# Editing a minibinder against a Micrococcales cupin protein

The target is a cupin domain-containing protein from Micrococcales, possibly one domain of a longer chain. The site spans strands and loops, including the C-terminal tail.

Target sequence: MRVVTLPRRRIEAFASSGVVMDFLPTVTGGRTGVRLARIDAGGTLGRHRAPTRQMFAVVEGTGVVSTTGYPDVVVGVGQAVLWEPGEDHETRAGTAMLVAVVELDGDLELGPEHVLGEVPGPS

The starting design is a 72-residue minibinder that meets the site mainly through helices 1 and 3.

Starting sequence: KEYTEKEKAYAKFYRPQLRTLLKEMKKAFADGSADEAIAEAEKILEKAEKTDDPAEIKKALSEILKVFRKAQ

This is the structural model for those sequences.
């Protein structure tokens, strides 16, 4: 389990205004599934095993992610959780959350601006 | 009581997490609908900031979530 801070840029190209973009890691190779999870405030995305590599990118809101073997992590807008296959995890929403969920059997390409957060290793 | 370097590292990691959680919850409920929950959560945070015990700090995350869930 890793936490990444997504690069965030104001977009001024093409005469854009009022646009802020978070850049998810590029997915390459393999099959990719993408979905949006909407979690009500106080809701829980129940504990389950990651079937493939998974990116859990927070679009709106704040919650707590529990991954077996890792400390619980507060995640919010502009952050993503990266799970490897077999990692058992759950999410408890504090506020209402909107999350982009990307499941892949290929690779995530972390750019130079994707900052990995320090999460203490398994105890 | 003395804690290991690993336990101290967990406390250093968790404390900013608690502050961030409470900040975002207060912002989300700024309309006054959860003033009692906010006050209770602030007491939980204050208690958690006085310990290096990772279990107590982890418990504080869950307690804050619970307090706000009950307010809904």
């Amino acid at each position: 389990m890793r936490v990444v801070t997504l690069p965030r840029r104001r977009i001024e190209a093409f005469a854009s205004s009022g646009v802020v973009m978070d850049f998810l890691p590029t997915v390459t190779g393999g099959r990719t599934g993408v979905r949006l999870a909407r979690i009500d405030a106080g809701g829980t995305l129940g504990r389950h095993r990651a079937p493939t590599r998974q990116m859990f990118a927070v679009v709106e809101g704040t919650g707590v992610v529990s991954t077996t073997g890792y400390p619980d992590v507060v995640v919010g807008v502009g952050q993503a959780v990266l799970w490897e296959p077999g990692e058992d995890h759950e999410t408890r929403a504090g506020t209402a959350m909107l999350v982009a969920v990307v499941e892949l059997d290929g690779d995530l390409e972390l750019g130079p601006e994707h900052v990995l957060g320090e999460v203490p290793g398994p105890s | 009581k003395e804690y290991t370097e690993k336990e101290k590292a967990y406390a250093k990691f968790y404390r900013p997490q608690l502050r961030t959680l409470l900040k975002e919850m207060k912002k989300a409920f700024a309309d006054g609908s959860a003033d009692e929950a906010i006050a209770e959560a602030e007491k939980i945070l204050e208690k958690a900031e006085k310990t290096d015990d990772p279990a107590e700090i982890k418990k504080a995350l869950s307690e804050i979530l619970k307090v706000f869930r009950k307010a809904q």

All structures and binding outcomes here are computed, and none comes from an assay. Each variant is made from the running best and compared with it. Residues belong to the binder unless marked as the target's.

## Q17L+K58Q

Gln17 in helix 1 touches target Val74 and hydrogen-bonds to its backbone, while Lys58 in helix 3 rests against target Asp72. Does Q17L+K58Q weaken binding?

Yes, predicted binding is far weaker, with no reliable pose. Leucine's side chain cannot hydrogen-bond and glutamine lacks lysine's charge, so either edit could be responsible.

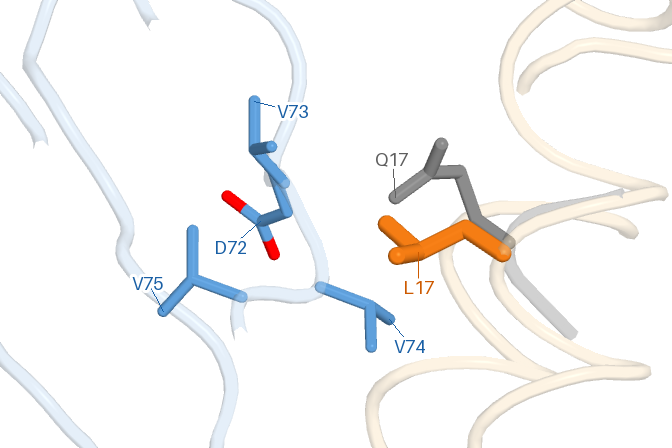
Q17L overlaid on the earlier pose, with the old side chain gray, the new one orange, and target Asp72 through Val75 blue. Here and below, any dashes link polar atoms that lie close in one sampled model; the text counts only contacts that most of the models share.

## E24L+K66D

Glu24 in helix 1 touches target Thr62, and Lys66 in helix 3 has no lasting target contact. Does E24L+K66D hurt or help?

It helps predicted binding and becomes the running best. Leu24 keeps the Thr62 contact, Asp66 forms a salt bridge with target Arg92, and Leu21 reaches target Val64. The charge pairing may explain the gain, although Arg69 now sits near the like-charged target Arg92 and neither edit is tested alone.

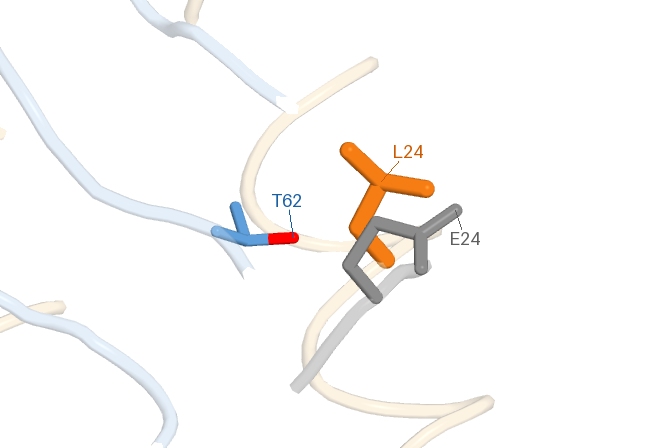
E24L beside target Thr62.

## Y14W+M25I

In helix 1, Tyr14 lies against target Pro71 and Asp72, hydrogen-bonding to the latter's backbone, and Met25 meets target Gly94 and Thr95. Which binds more strongly, Y14W+M25I or the running best?

The running best, by a wide predicted margin. The variant cannot be placed confidently, perhaps because it loses tyrosine's hydroxyl or methionine's reach.

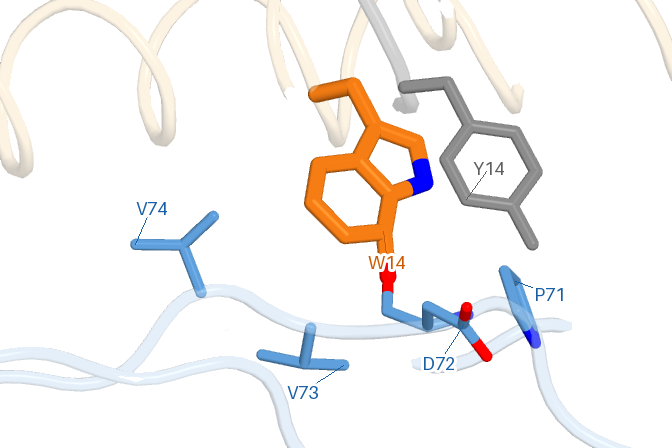
Y14W with target Pro71 through Val74.

## R69I+Q72P

Arg69 in helix 3 touches target Gly42 and lies near target Arg92, while the terminal Gln72 grazes target Ala41. Is R69I+Q72P predicted to bind more strongly?

No, it appears comparable and is not kept. Ile69 still touches target Gly42, and Pro72 has no lasting contact. Tyr10 gains a hydrogen bond to target Gly69's backbone and Met25 reaches target Thr62, but Gln17 loses its packing against target Val74. These changes may cancel.

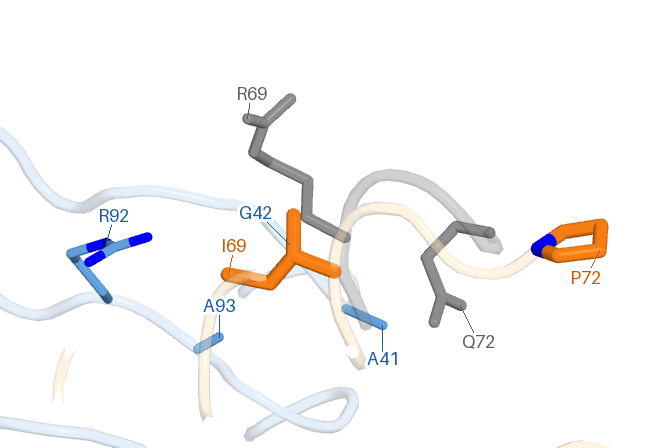
R69I+Q72P near target Ala41, Gly42 and Arg92.

## F13R+F29S

In helix 1, Phe13 nestles among target Pro71, Val73, Val119 and Pro120, and Phe29 brushes target Thr95. Might F13R+F29S bind more poorly?

Yes, much poorer binding is expected. Arg13 retains only target Pro120, and Ser29 makes no steady contact. Tyr10 also loses target Pro120, and Tyr14 loses target Asp72. A charged side chain probably suits this nonpolar patch badly, though F29S may contribute.

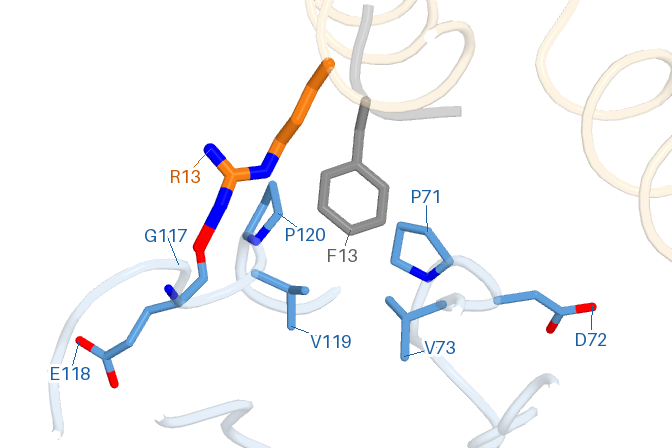
F13R among target Pro71, Val73, Val119 and Pro120.

## Q17Y+L61R

Gln17 bonds to target Val74's backbone, and Leu61 in helix 3 lightly touches target Asp72 and Val74. Does Q17Y+L61R make a weaker binder?

Yes, a far weaker one is predicted, with an uncertain pose. Tyrosine may be too bulky to reproduce glutamine's bond, or arginine may disturb the packing around position 61.

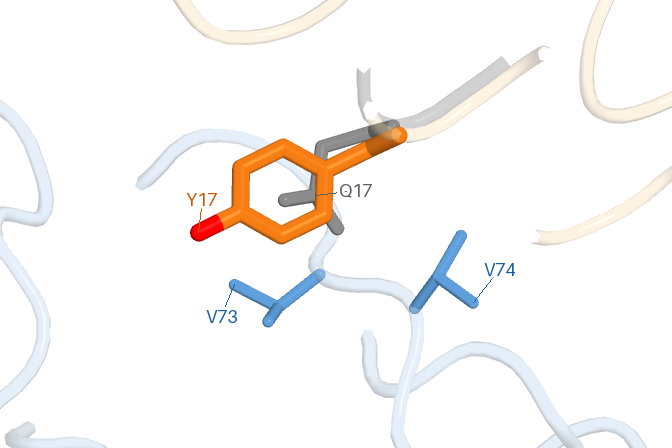
Q17Y overlaid on the earlier pose, beside target Val73 and Val74.

## S62K+Q72F

Ser62 in helix 3 hydrogen-bonds to target Arg92, and Gln72 skims target Ala41. Does S62K+Q72F hurt or help?

It hurts predicted binding severely, leaving no dependable pose. Repulsion between the lysine and target Arg92 is plausible, but the phenylalanine's effect cannot be separated out.

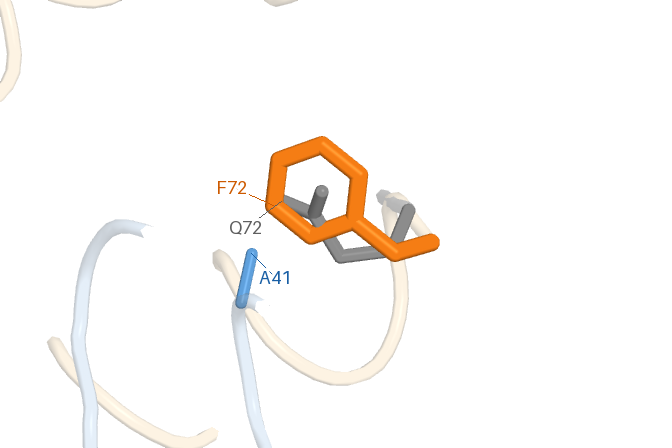
Q72F beside target Ala41.

## L61V

Leu61 makes only glancing contact with target Asp72 and Val74. Which binds more strongly, L61V or the running best?

The running best is predicted to be far stronger, and the variant has no convincing pose. Such light contacts do not explain the loss. Leucine may instead support the binder's helices in a way that the shorter, beta-branched valine cannot.

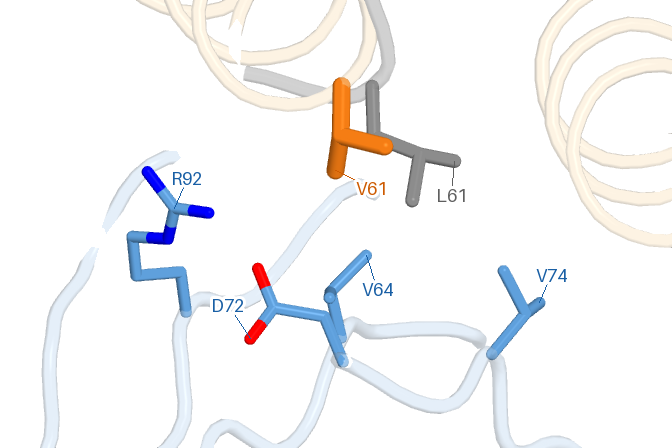
L61V near target Val64, Asp72, Val74 and Arg92.

## F13M+L24I

Phe13 covers the target's proline and valine patch, and Leu24 touches target Thr62. Is F13M+L24I predicted to bind more strongly?

No, it appears far weaker, and its placement is unresolved. Both edits stay hydrophobic, which suggests that shape matters at one or both positions.

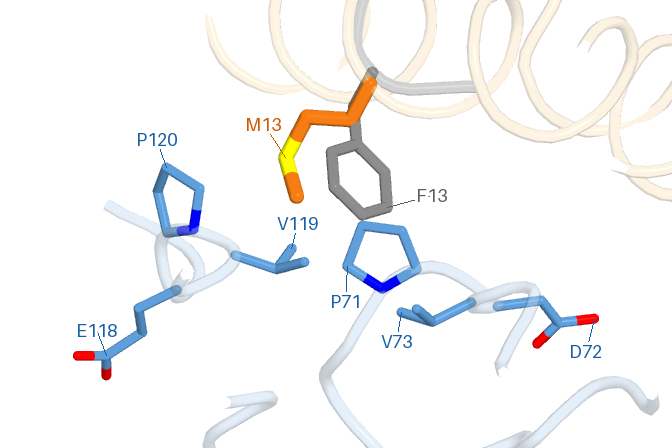
F13M among target Pro71, Val73, Val119 and Pro120.

## Q17M+L61R

Gln17 hydrogen-bonds to target Val74, which Leu61 just reaches. Might Q17M+L61R bind more poorly?

Yes, far poorer binding is expected, with no clear pose. Methionine approximates glutamine's size without its amide, so the missing bond is a possible cause, as is the charge introduced at position 61.

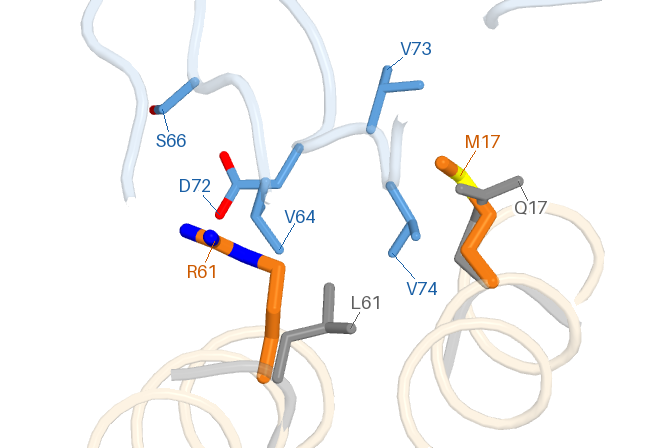
Q17M+L61R overlaid on the earlier pose, near target Val64, Asp72 and Val74.

## F13E+M25T

Phe13 sits on the target's nonpolar patch, and Met25 lies against target Gly94 and Thr95. Does F13E+M25T weaken binding?

Yes, computed binding is much weaker, and no trustworthy pose emerges. Burying glutamate among prolines and valines is probably costly, and threonine may fall short of the target loop.

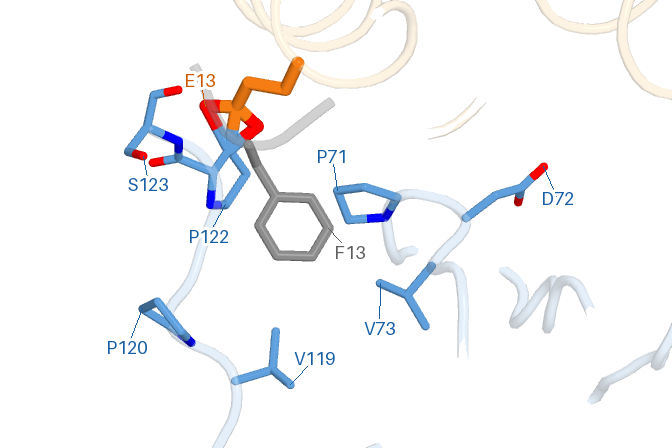
F13E with target Pro71, Val73, Val119 and Pro120.

## Y10W

Tyr10 in helix 1 touches target Pro71 and Pro120 and hydrogen-bonds to target Gly121's backbone. Does Y10W hurt or help?

It helps predicted binding and is carried forward. Trp10 gives up the hydrogen bond but keeps both prolines and adds target Gly69 and Tyr70. Elsewhere, Lys58 gains a salt bridge with target Asp72. The larger ring probably covers enough extra loop surface to outweigh the lost bond.

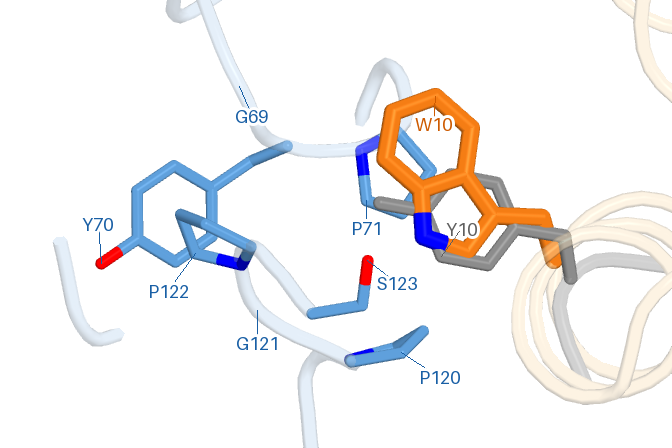
Y10W with target Gly69, Tyr70, Pro71, Pro120 and Gly121.

## Y14A+M25S

Tyr14 touches target Pro71 and bonds to target Asp72's backbone, while Met25 meets target Gly94 and Thr95. Which binds more strongly, Y14A+M25S or the running best?

The prediction heavily favors the running best and leaves the variant's pose in doubt. Both side chains shrink, probably removing contact surface at separate points along helix 1.

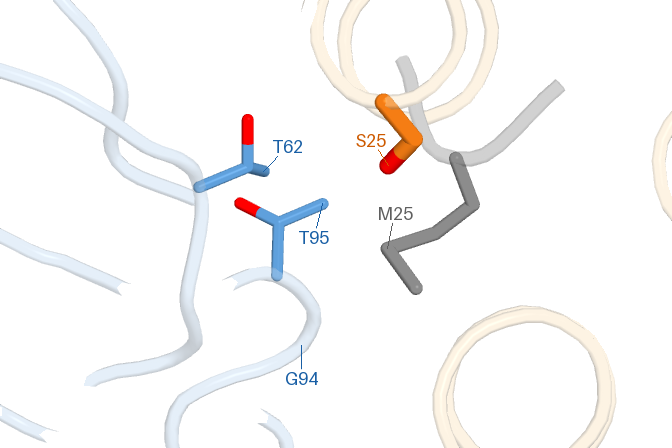
M25S near target Thr62, Gly94 and Thr95.

## K6L+Q17R

Lys6 in helix 1 touches target Ser123, and Gln17 bonds to target Val74. Is K6L+Q17R predicted to bind more strongly?

No, it appears much weaker and cannot be positioned reliably. Arginine can donate hydrogen bonds but may be too long for this backbone site. The part played by K6L is unknown.

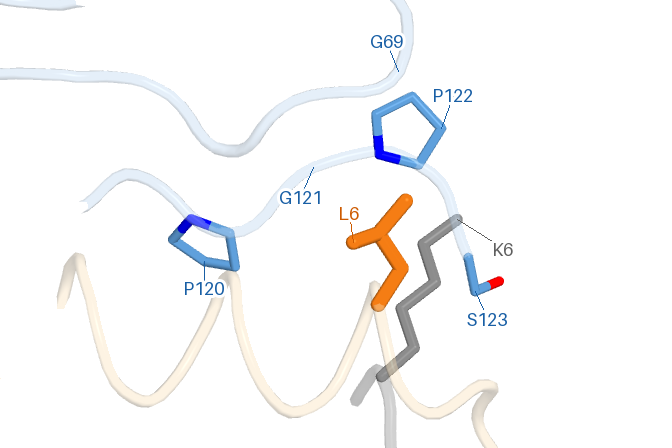
K6L overlaid on the earlier pose, near target Pro120 through Ser123.

## M25E+K58R

Met25 rests against target Gly94 and Thr95, and Lys58 forms a salt bridge with target Asp72. Might M25E+K58R bind more poorly?

Yes, much poorer binding is expected, without a settled pose. Arginine preserves the positive charge, so replacing nonpolar methionine with glutamate seems the likelier cause, though it is not isolated.

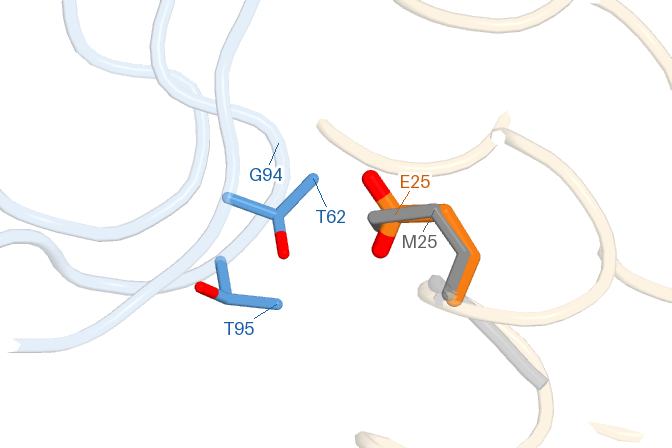
M25E overlaid on the earlier pose, near target Thr62, Gly94 and Thr95.

## L21V+K58R

Leu21 in helix 1 spans target Val64 and Val74, while Lys58 pairs with target Asp72. Does L21V+K58R make a weaker binder?

Yes, predicted binding falls sharply, and the pose is uncertain. Valine may be too short to bridge these strand residues, although K58R could also contribute.

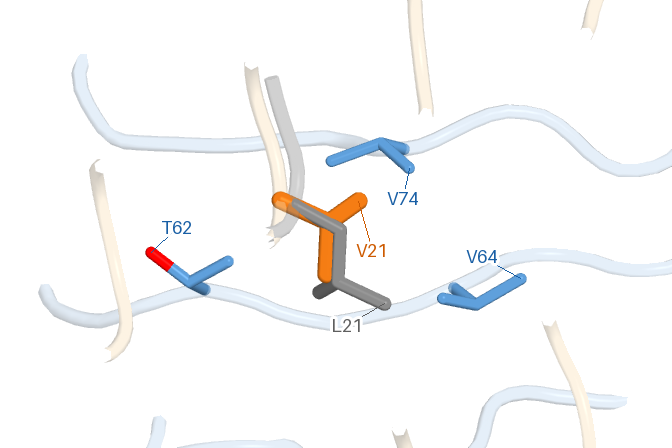
L21V overlaid on the earlier pose, near target Thr62, Val64 and Val74.

## Q17R+K58I

Gln17 bonds to target Val74's backbone, and Lys58 offsets the charge of target Asp72. Does Q17R+K58I hurt or help?

It hurts modelled binding greatly and gives no credible pose. Isoleucine cannot form the salt bridge, and arginine may miss glutamine's bonding geometry.

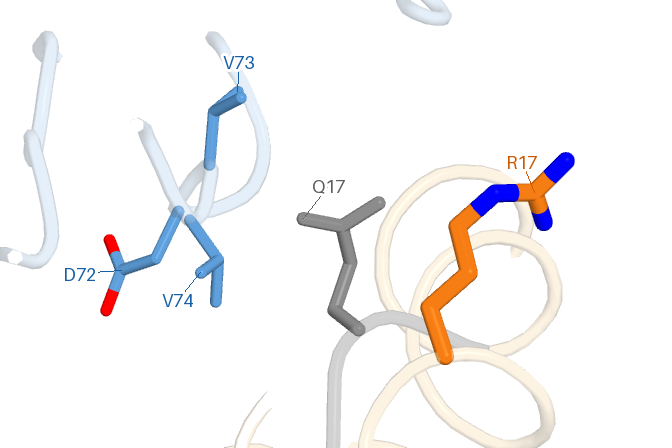
Q17R overlaid on the earlier pose, beside target Asp72 through Val74.

## K58R+S62Y

Lys58 pairs with target Asp72, and Ser62 hydrogen-bonds to target Arg92. Which binds more strongly, K58R+S62Y or the running best?

The variant is predicted to be stronger and becomes the running best. Arg58 keeps the salt bridge and also presses against target Asp72. Tyr62 lies across target Val64, Asp72 and Arg92, hydrogen-bonding to the aspartate. Its ring plausibly fills space that serine leaves open, but the gain belongs to the pair.

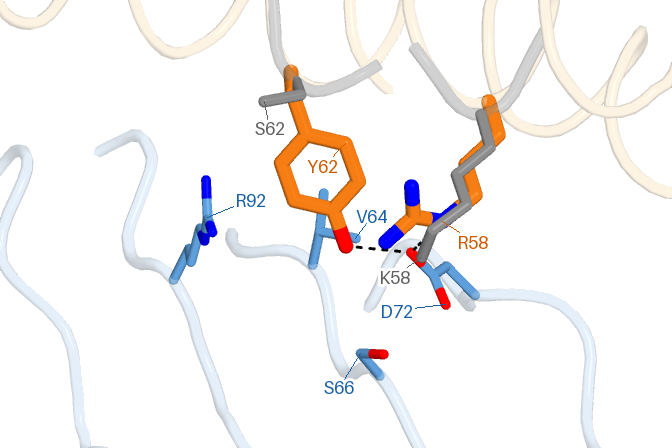
K58R+S62Y with target Val64, Ser66, Asp72 and Arg92.

## F13T+L21F

Phe13 covers the target's nonpolar patch, and Leu21 touches target Val64 and Val74. Is F13T+L21F predicted to bind more strongly?

No, it appears far weaker. Phe21 adds target Thr62 and Gly94, and Leu61 reaches target Val64. However, Thr13 has no lasting contact, Trp10 loses target Pro120, and Tyr62 loses target Val64. Vacating the patch probably outweighs the additions, though Phe21 may also crowd the interface.

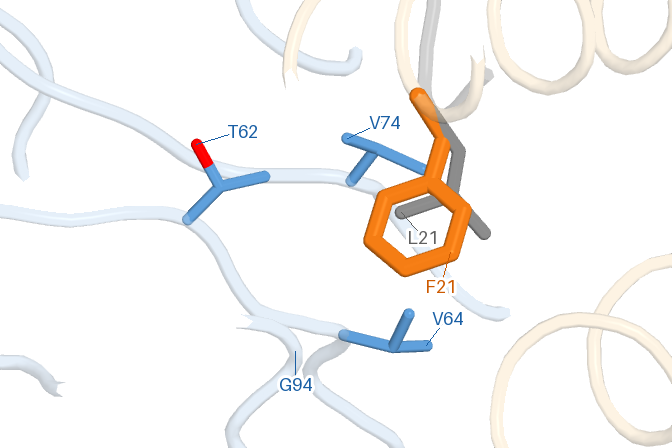
L21F with target Thr62, Val64, Val74 and Gly94.

## What does this target want from a binder?

The overall best design carries Y10W+E24L+K58R+S62Y+K66D. It is predicted to bind far more strongly than the start, with a confidently modelled interface.

Final sequence: KEYTEKEKAWAKFYRPQLRTLLKLMKKAFADGSADEAIAEAEKILEKAEKTDDPAEIRKALYEILDVFRKAQ

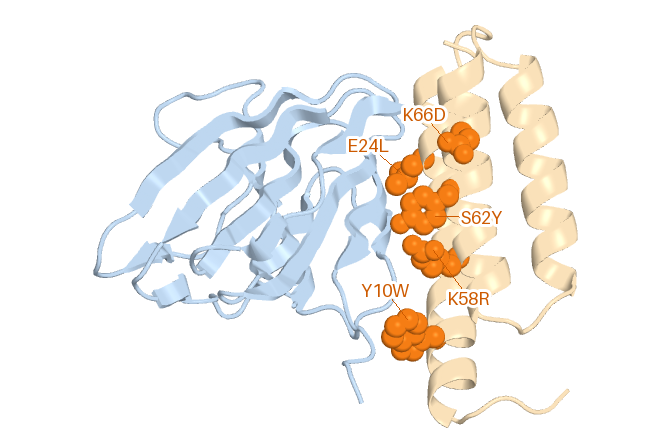
The final complex, with the target pale blue, the binder pale orange, and side chains that differ from the start as orange spheres.

On helix 1, the predictions favor aromatic residues around target Pro71: Trp10 across the loops, Phe13 on the proline and valine patch, and Tyr14 bonding to target Asp72's backbone. Further along, they favor Gln17's amide at target Val74, followed by nonpolar Leu21, Leu24 and Met25.

On helix 3, they favor positively charged Arg58 together with aromatic Tyr62 at target Asp72, and leucine at position 61. Leu65, never edited, covers target Val64. Asp66 arrives with a favored pair, although its salt bridge is not among the final contacts. Positions 69 and 72 appear to tolerate some change.

The predictions argue against shortening Leu61 to valine, despite its slight contact. They also disfavor variants that replace Phe13, Tyr14, Gln17, Leu21 or Met25, remove the charge at position 58, or put lysine at position 62. These latter warnings all rest on paired edits, so each position's share remains uncertain.